Designing a nanobody against a DUF1476 protein

The target, a DUF1476 domain-containing protein from Pseudomonadota, poses a problem of mixed chemistry. Its helices expose hydrophobic side chains beside lysines and an acidic loop, so a binder must cover greasy surface without stranding charges away from water.

Target sequence: MSSFDERKNALETKFVLDAAKEFKVAAKRNKALGLWVADIIGHTDPDKYALEVIASDMEEAGDDDVFRKVKSDLATAGADISDEAIREKMAALLSEARTSVYESE

Starting nanobody: QVQLQESGGGLVQPGSSLRLSCAASGFISPDHLMAWVRQAPGKGPEWVSSIIYGLPVAWYATSVKGRFSISRDNPSKTLYLQMNSLRPEDSAVYYCARFHLFDDNDDDLYRGQGTQVTVSS

Modelled complex:
Amino acid sequence: MSSFDERKNALETKFVLDAAKEFKVAAKRNKALGLWVADIIGHTDPDKYALEVIASDMEEAGDDDVFRKVKSDLATAGADISDEAIREKMAALLSEARTSVYESE
Amino acid sequence: QVQLQESGGGLVQPGSSLRLSCAASGFISPDHLMAWVRQAPGKGPEWVSSIIYGLPVAWYATSVKGRFSISRDNPSKTLYLQMNSLRPEDSAVYYCARFHLFDDNDDDLYRGQGTQVTVSS
């Protein structure tokens, strides 16, 4: 790899990283949300459940599909968790994920 | 050591198709995020599409949804981007990238050299 190619790669790697950060924030939030729900419902494979929550986030904008999956799974398990409590947890976890991704070096 | 190499770019007319390839050397795990990102001259980078290697779903930017398709071939460790109905605004250098999805440490972040796509009449 030439010196020119090495310099170009370093600069463009930084730009690629920046472009993917919001996708990482969403994925980290959804993993944390999935683990939280898995604990409430007593899921036997929490990591697998968390991946299912990540996969449910199919829309580029918004998180309504994630909310609907989590609400449905909580209801099926008989958990008494309100819509407001779910949305509040989602917002808190998103804030935590954003801090983690953007404040890491 | 992981290396990514993009190929398949070129000069095409509007409405044409191209298939980009991203060949990876080294280990890929189910938790790796693979992404296509593009950068047009004078613009910042734009995320195009992603797949988490271990999941059967893909994500797309609104600007390419319905026209582009991301896929992978596990035996050859190759990521593909099928680009249909190309438009002049799709002209860019296209990069593939691999990220560790949940690790905040960027030690496992890689990208290739890029492949130029130019769509002009």
């Amino acid at each position: 790899m030439s010196s020119f190619d090495e310099r170009k790669n370093a600069l463009e790697t930084k730009f690629v990283l920046d472009a993917a950060k919001e996708f990482k924030v969403a994925a980290k939030r959804n993993k944390a949300l999935g683990l939280w729900v898995a604990d409430i419902i007593g899921h036997t494979d929490p990591d697998k459940y968390a991946l299912e929550v990540i996969a449910s986030d199919m829309e580029e904008a918004g998180d309504d599909d994630v909310f609907r999956k989590v609400k449905s799974d909580l209801a099926t398990a008989g958990a008494d968790i309100s819509d407001e409590a779910i949305r509040e947890k989602m917002a808190a976890l998103l804030s935590e994920a954003r801090t983690s991704v953007y404040e890491s070096e | 050591q992981v290396q990514l190499q993009e190929s398949g770019g070129g000069l095409v007319q509007p409405g044409s198709s191209l298939r980009l390839s991203c060949a990876a050397s080294g280990f890929i795990s189910p938790d790796h995020l693979m992404a296509w990102v593009r950068q047009a001259p004078g613009k910042g980078p734009e995320w195009v599409s992603s797949i988490i290697y271990g999941l059967p779903v893909a994500w797309y930017a609104t600007s390419v949804k319905g026209r582009f398709s991301i896929s992978r071939d596990n035996p050859s460790k190759t990521l593909y981007l099928q680009m249909n109905s190309l438009r002049p605004e799709d002209s860019a250098v296209y990069y593939c990238a691999r990220f560790h999805l949940f690790d905040d440490n960027d030690d496992d972040l890689y990208r290739g050299q890029g492949t130029q796509v130019t769509v002009s009449s």

All structures and outcomes here come from prediction, and none has been checked by experiment. Numbering runs sequentially along each chain, not by an antibody scheme. Each variant mutates the best nanobody so far, the incumbent, and is compared with it.

1. Binder Phe99 and Leu109, in CDR3, both touch target Leu17, and Phe99 also meets Ala20. What follows from Phe99 to Leu with Leu109 to Asp? Result: the variant is a better predicted binder and becomes the incumbent. Leu99 keeps Ala20, Asp109 keeps Leu17, and binder Leu33 reaches target Lys24. An acid may suit the nearby lysines, though either mutation could be responsible.

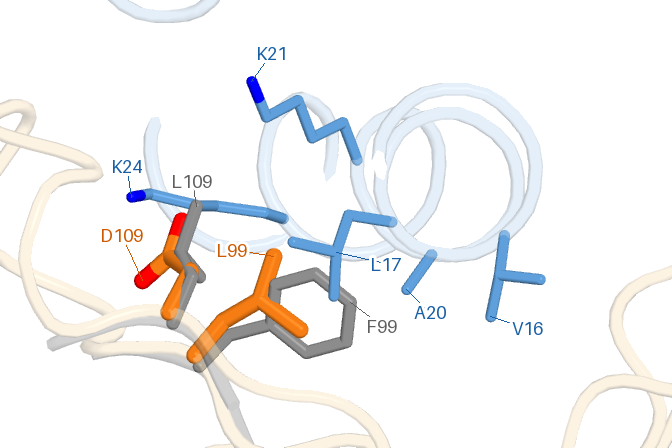
Phe99 to Leu and Leu109 to Asp near target Leu17 and Ala20, with old side chains gray, new ones orange and target residues blue. Each close-up shows one of several predicted models, with close polar atoms joined by dashes; a bond that most other predictions lack is treated as absent in the text.

2. Binder Trp59 lies against target Phe23 and Ile54 and hydrogen-bonds to the Asp57 backbone, while binder Asp106 pairs with target Lys21 near Glu105. How do Trp59 to Phe and Asp106 to Ala fare? Result: the prediction is about level, and the incumbent stays. Phe59 keeps only Phe23, and Ala106 grazes target Ser104. Relief of repulsion from Glu105 may offset the lost bonds.

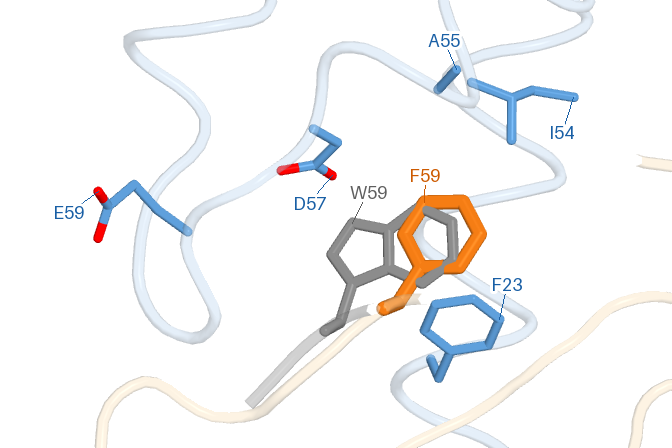
Trp59 to Phe beside target Phe23, Ile54 and Asp57.

3. In CDR2, Leu55 contacts target Leu51 and Ile54, and Val57 contacts target Ala55. What about Leu55 to Val with Val57 to Gly? Result: the calculation favors the pair, and both carry forward. Val55 rests on Ile54 and Ala55, while Gly57 brushes target Met58. Smaller side chains may help the loop settle against this helix.

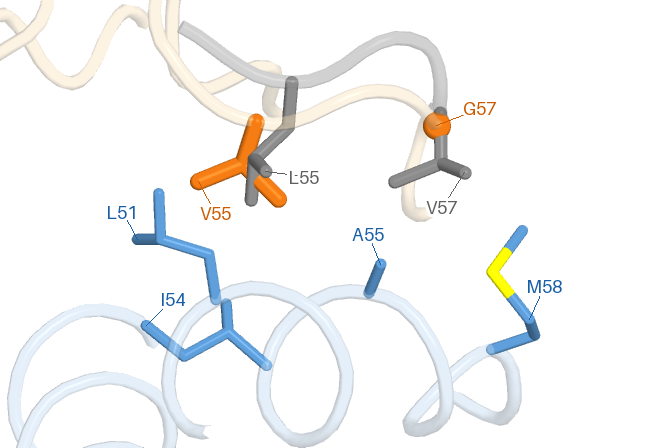
Leu55 to Val and Val57 to Gly near target Ile54, Ala55 and Met58.

4. Binder Val55 covers target Ile54 and Ala55, and Asp109 touches target Leu17. What happens with Val55 to Leu and Asp109 to Leu? Result: this is a far poorer predicted binder. Leu55 trades Ala55 for Leu51, Leu109 still meets Leu17, and binder Asp104 loses contacts with target Ser100 and Ser104. At least one of the replaced residues seems to matter.

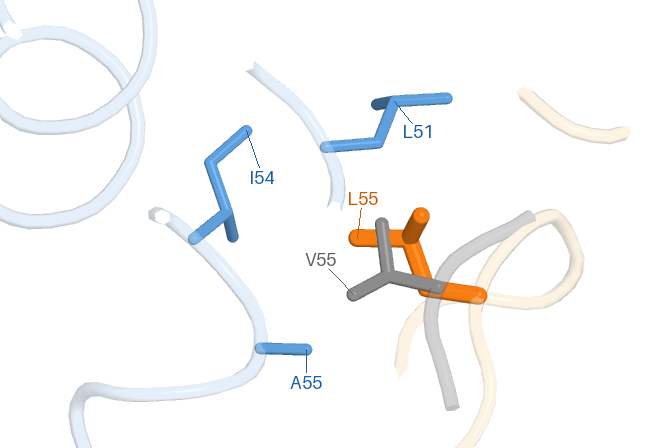
Val55 to Leu beside target Leu51, Ile54 and Ala55.

5. Binder Ser50 touches target Phe23, while Asp104 forms a salt bridge with target Lys28 and hydrogen bonds with Ser100 and Ser104. What do Ser50 to Lys and Asp104 to Asn do? Result: they are disfavored by the calculation. The pose shifts, Lys50 only skims target Phe23 and Met58, and Asn104 holds Lys28 by a hydrogen bond. Added positive charge may suit this lysine-bearing face poorly.

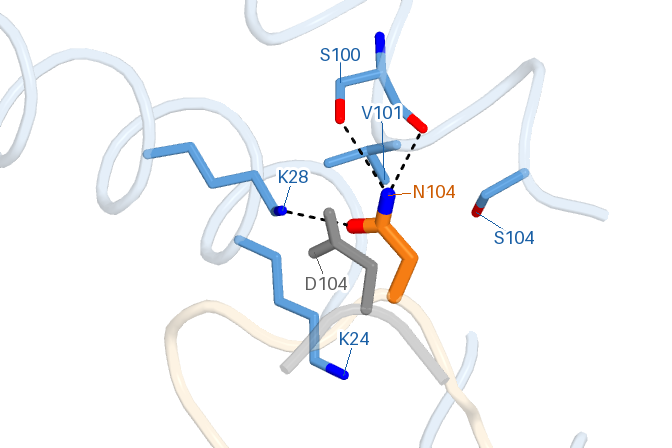
Asp104 to Asn near target Lys28, Ser100 and Ser104.

6. In CDR3, Ala97 hardly reaches target Leu17, whereas Leu99 now contacts target Leu17, Ala20 and Lys21. How does Ala97 to Ile with Leu99 to Gly compare? Result: it makes a poorer predicted binder. Ile97 meets target Val16 and Leu17, but Gly99 has no lasting contact. The new packing probably fails to replace what the leucine supplies.

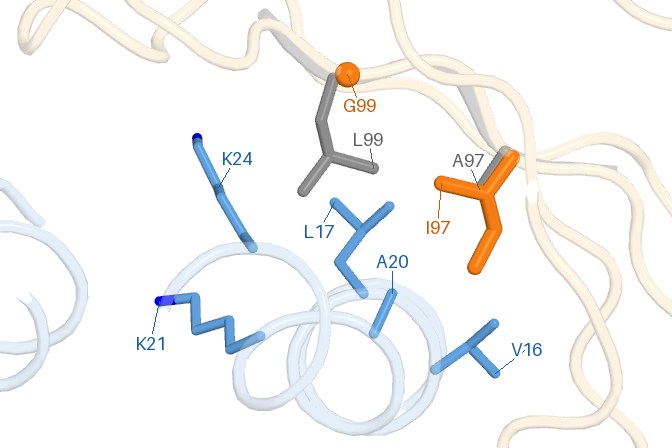
Ala97 to Ile and Leu99 to Gly near target Val16, Leu17 and Ala20.

7. Binder Ile52 leans on target Phe23, and Leu99 on target Leu17, Ala20 and Lys21. What comes of Ile52 to Tyr and Leu99 to Val? Result: the calculation strongly disfavors them. Tyr52 adds target Ile54, Val99 touches only target Lys24, and binder Val55 loses Ile54 and Ala55. The larger ring may displace its CDR2 neighbor.

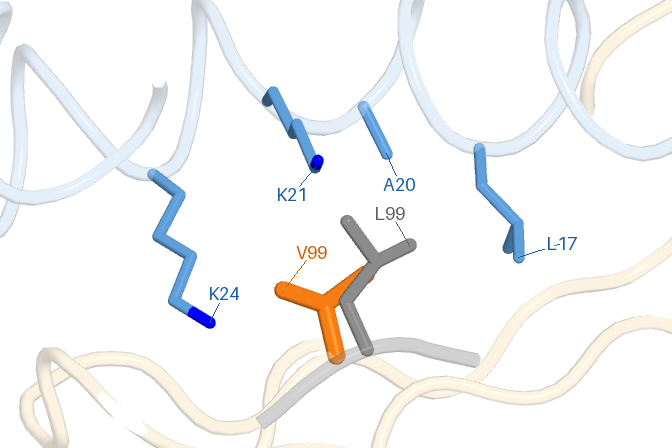
Leu99 to Val among target Leu17, Ala20, Lys21 and Lys24.

8. Binder Ala35 grazes target Ala20, and Asp103 bonds through its backbone to target Lys24. Where do Ala35 to Leu and Asp103 to Glu lead? Result: a much poorer predicted binder emerges. Leu35 gains no packing, Glu103 loses the bond, and binder Trp47 leaves target Phe23. The longer side chains may disturb the surrounding fit.

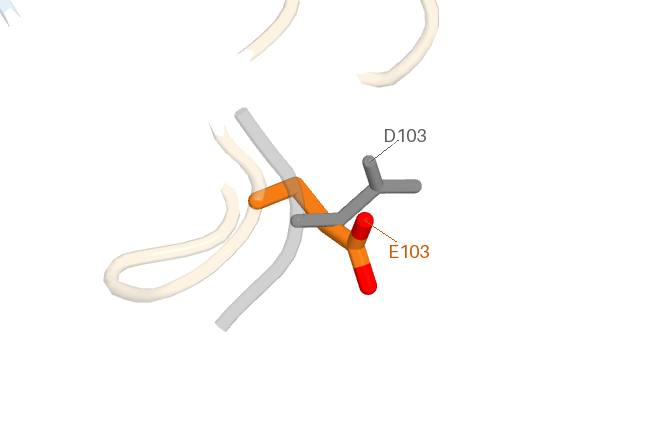
Asp103 to Glu, with no target residue near enough to draw.

9. In CDR1, Ser29 has no stable partner, and Leu33 contacts target Phe23 and Lys24. What is the effect of Ser29 to Phe with Leu33 to Thr? Result: favored by the calculation, this variant becomes the incumbent. Phe29 also lacks a partner, and Thr33 scarcely meets Phe23, but binder Val37 gains target Leu17 and Trp47 gains target Ala19 and Ala20. Closer framework packing may outweigh losses that include the Asp104 salt bridge.

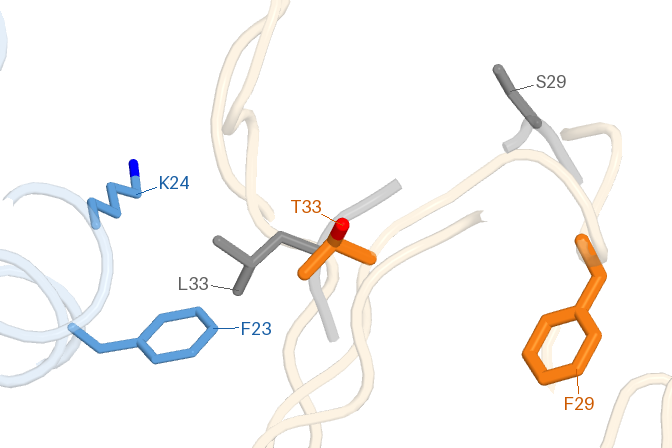
Ser29 to Phe and Leu33 to Thr, with target Phe23 and Lys24.

10. Binder His100 makes a backbone hydrogen bond to target Lys24, and Asp109 now forms a salt bridge with that lysine while touching Leu17. What about His100 to Trp and Asp109 to Trp? Result: predicted binding is far poorer. Trp100 contacts target Phe23 and Lys24, and Trp109 covers target Leu17, Ala20 and Lys21. Aromatic packing apparently cannot replace the polar bonds to Lys24.

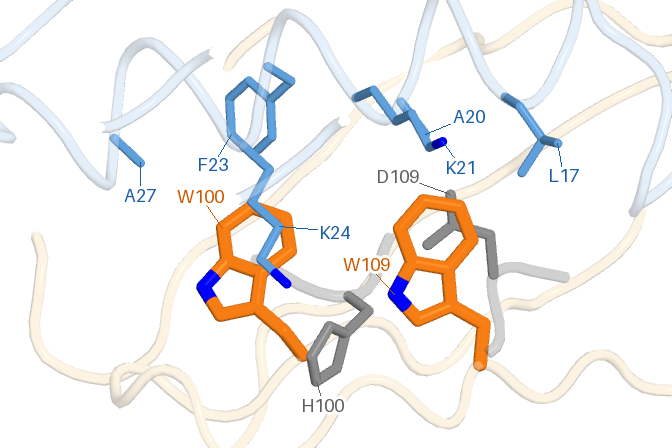
His100 to Trp and Asp109 to Trp near target Leu17, Phe23 and Lys24.

11. Binder Trp59 engages target Phe23, Ile54 and Asp57, and Asp109 engages target Leu17 and Lys24. How do Trp59 to Glu and Asp109 to Tyr fare? Result: the calculation heavily disfavors the variant. It yields no reliable placement, so new contacts cannot be read. An acid near the target's acidic loop and removal of the Lys24 partner are both plausible causes.

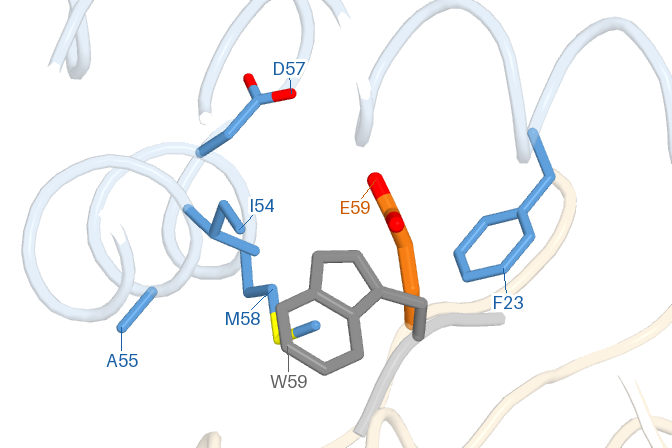
Trp59 to Glu, with target Phe23, Ile54 and Asp57.

12. Binder Val55 spans target Leu51, Ile54 and Ala55, while Asp109 meets target Leu17 and Lys24. What follows from Val55 to Thr with Asp109 to Leu? Result: the variant is a far poorer predicted binder. The nanobody shifts, Thr55 makes only glancing contacts, and Leu109 lies on target Thr13, Val16 and Leu17. Losing both a hydrophobic contact and a salt bridge may let it slide.

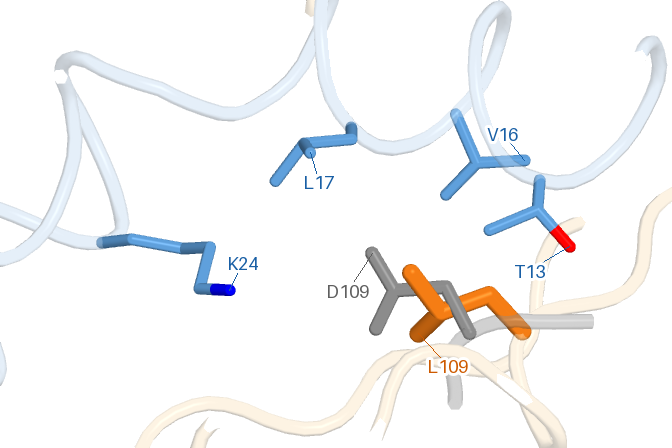
Asp109 to Leu near target Thr13, Val16, Leu17 and Lys24.

13. Binder Thr33 skims target Phe23, while Trp59 touches target Phe23, Ile54 and the Asp57 backbone. What do Thr33 to Leu and Trp59 to Lys bring? Result: they are strongly disfavored by the calculation. Both new residues contact Phe23, and Lys59 adds a salt bridge to Asp57, but binder Val37 and Trp47 lose packing. That framework contact may be worth more than the new charge pair.

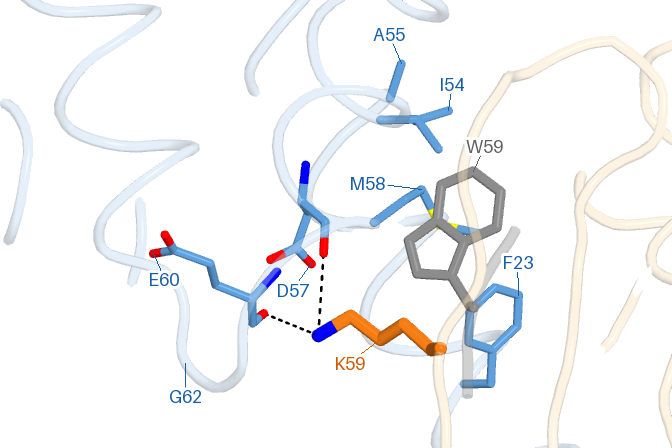
Trp59 to Lys beside target Phe23, Asp57 and Met58.

14. In CDR2, Ile52 rests on target Phe23 and Gly54 brushes target Leu51. How does Ile52 to Leu with Gly54 to Ser compare? Result: predicted binding is much poorer. Both positions keep their contacts, and binder Leu101 loses its backbone bond to target Lys28. The contacts do not explain so large a drop.

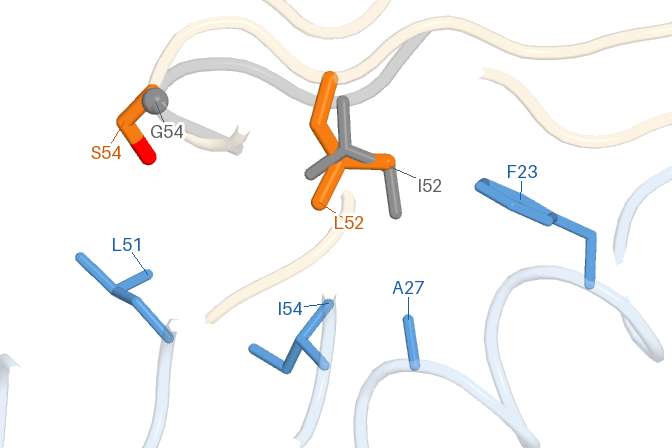
Ile52 to Leu and Gly54 to Ser near target Phe23 and Leu51.

15. Binder Val55 touches target Leu51, Ile54 and Ala55, and Asp106 now has no steady partner. What happens with Val55 to Ile and Asp106 to Arg? Result: the calculation finds little difference, so the incumbent remains. Ile55 keeps the same partners, and Arg106 finds none. Isoleucine, beta-branched and nonpolar like valine, probably fits similarly.

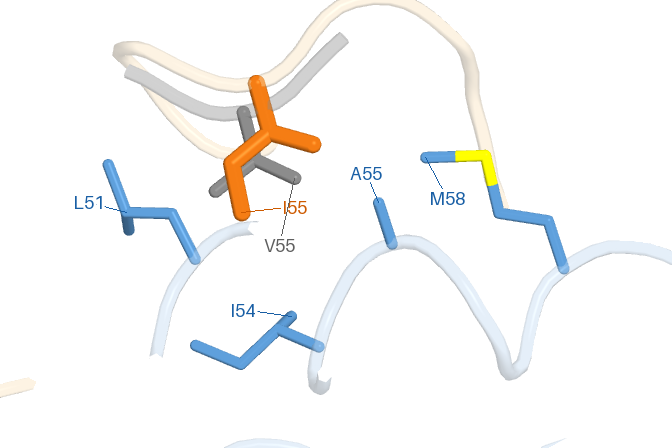
Val55 to Ile beside target Leu51, Ile54 and Ala55.

16. Binder Phe29 makes no lasting contact, and Ile52 sits on target Phe23. What comes of Phe29 to Ser and Ile52 to Phe? Result: the pair gives a far poorer predicted binder. Phe52 meets target Leu51 instead, and binder Val37 and Trp47 lose the contacts gained in variant 9. The ring may fit badly, or Phe29 may matter indirectly.

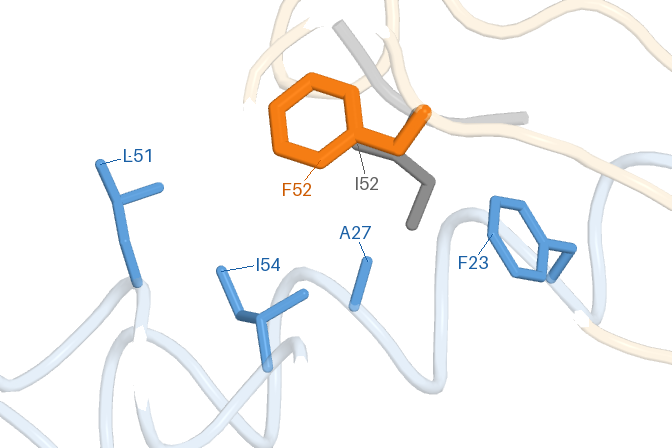
Ile52 to Phe near target Phe23 and Leu51.

The best design is variant 9, a far better predicted binder than the start, with a confidently modelled interface. It carries Ser29 to Phe, Leu33 to Thr, Leu55 to Val, Val57 to Gly, Phe99 to Leu and Leu109 to Asp.

Final sequence: QVQLQESGGGLVQPGSSLRLSCAASGFIFPDHTMAWVRQAPGKGPEWVSSIIYGVPGAWYATSVKGRFSISRDNPSKTLYLQMNSLRPEDSAVYYCARLHLFDDNDDDDYRGQGTQVTVSS

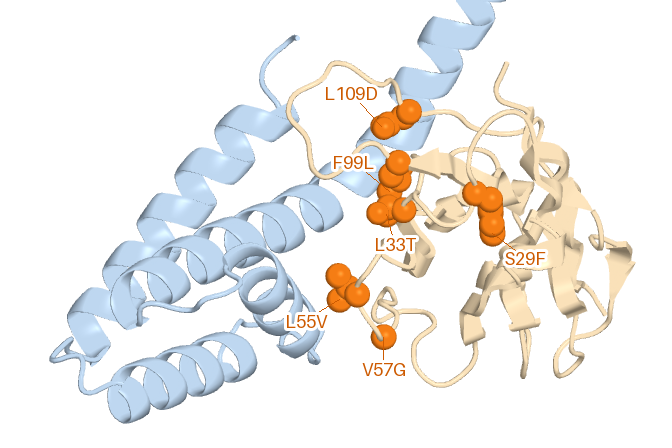
The final complex, with the target pale blue, the binder pale orange and side chains that differ from the start as orange spheres.

The predictions favor a hydrophobic center with polar edges. Binder Val37, Pro45, Trp47, Tyr95, Ala97 and Leu99 cover the target helix from Phe15 to Lys24. Binder Ser50, Ile52 and an aromatic residue at 59 surround target Phe23, while valine or isoleucine at 55 fits target Leu51, Ile54 and Ala55. At the edges, binder Asp109 and the CDR3 backbone hold target Lys24 and Lys28, Phe102 lies against target Lys28 and Lys31, Arg111 pairs with target Glu12, and Thr62 bonds to target Glu60.

Because mutations come in pairs, individual preferences remain inferences. The calculation disfavors variants that replace binder Ile52, shrink Leu99, put a charge at 50 or 59, or exchange Asp109 for a hydrophobic or aromatic residue. It tends to favor modest side chains at 33, 55 and 57, alongside close framework packing on the target helix.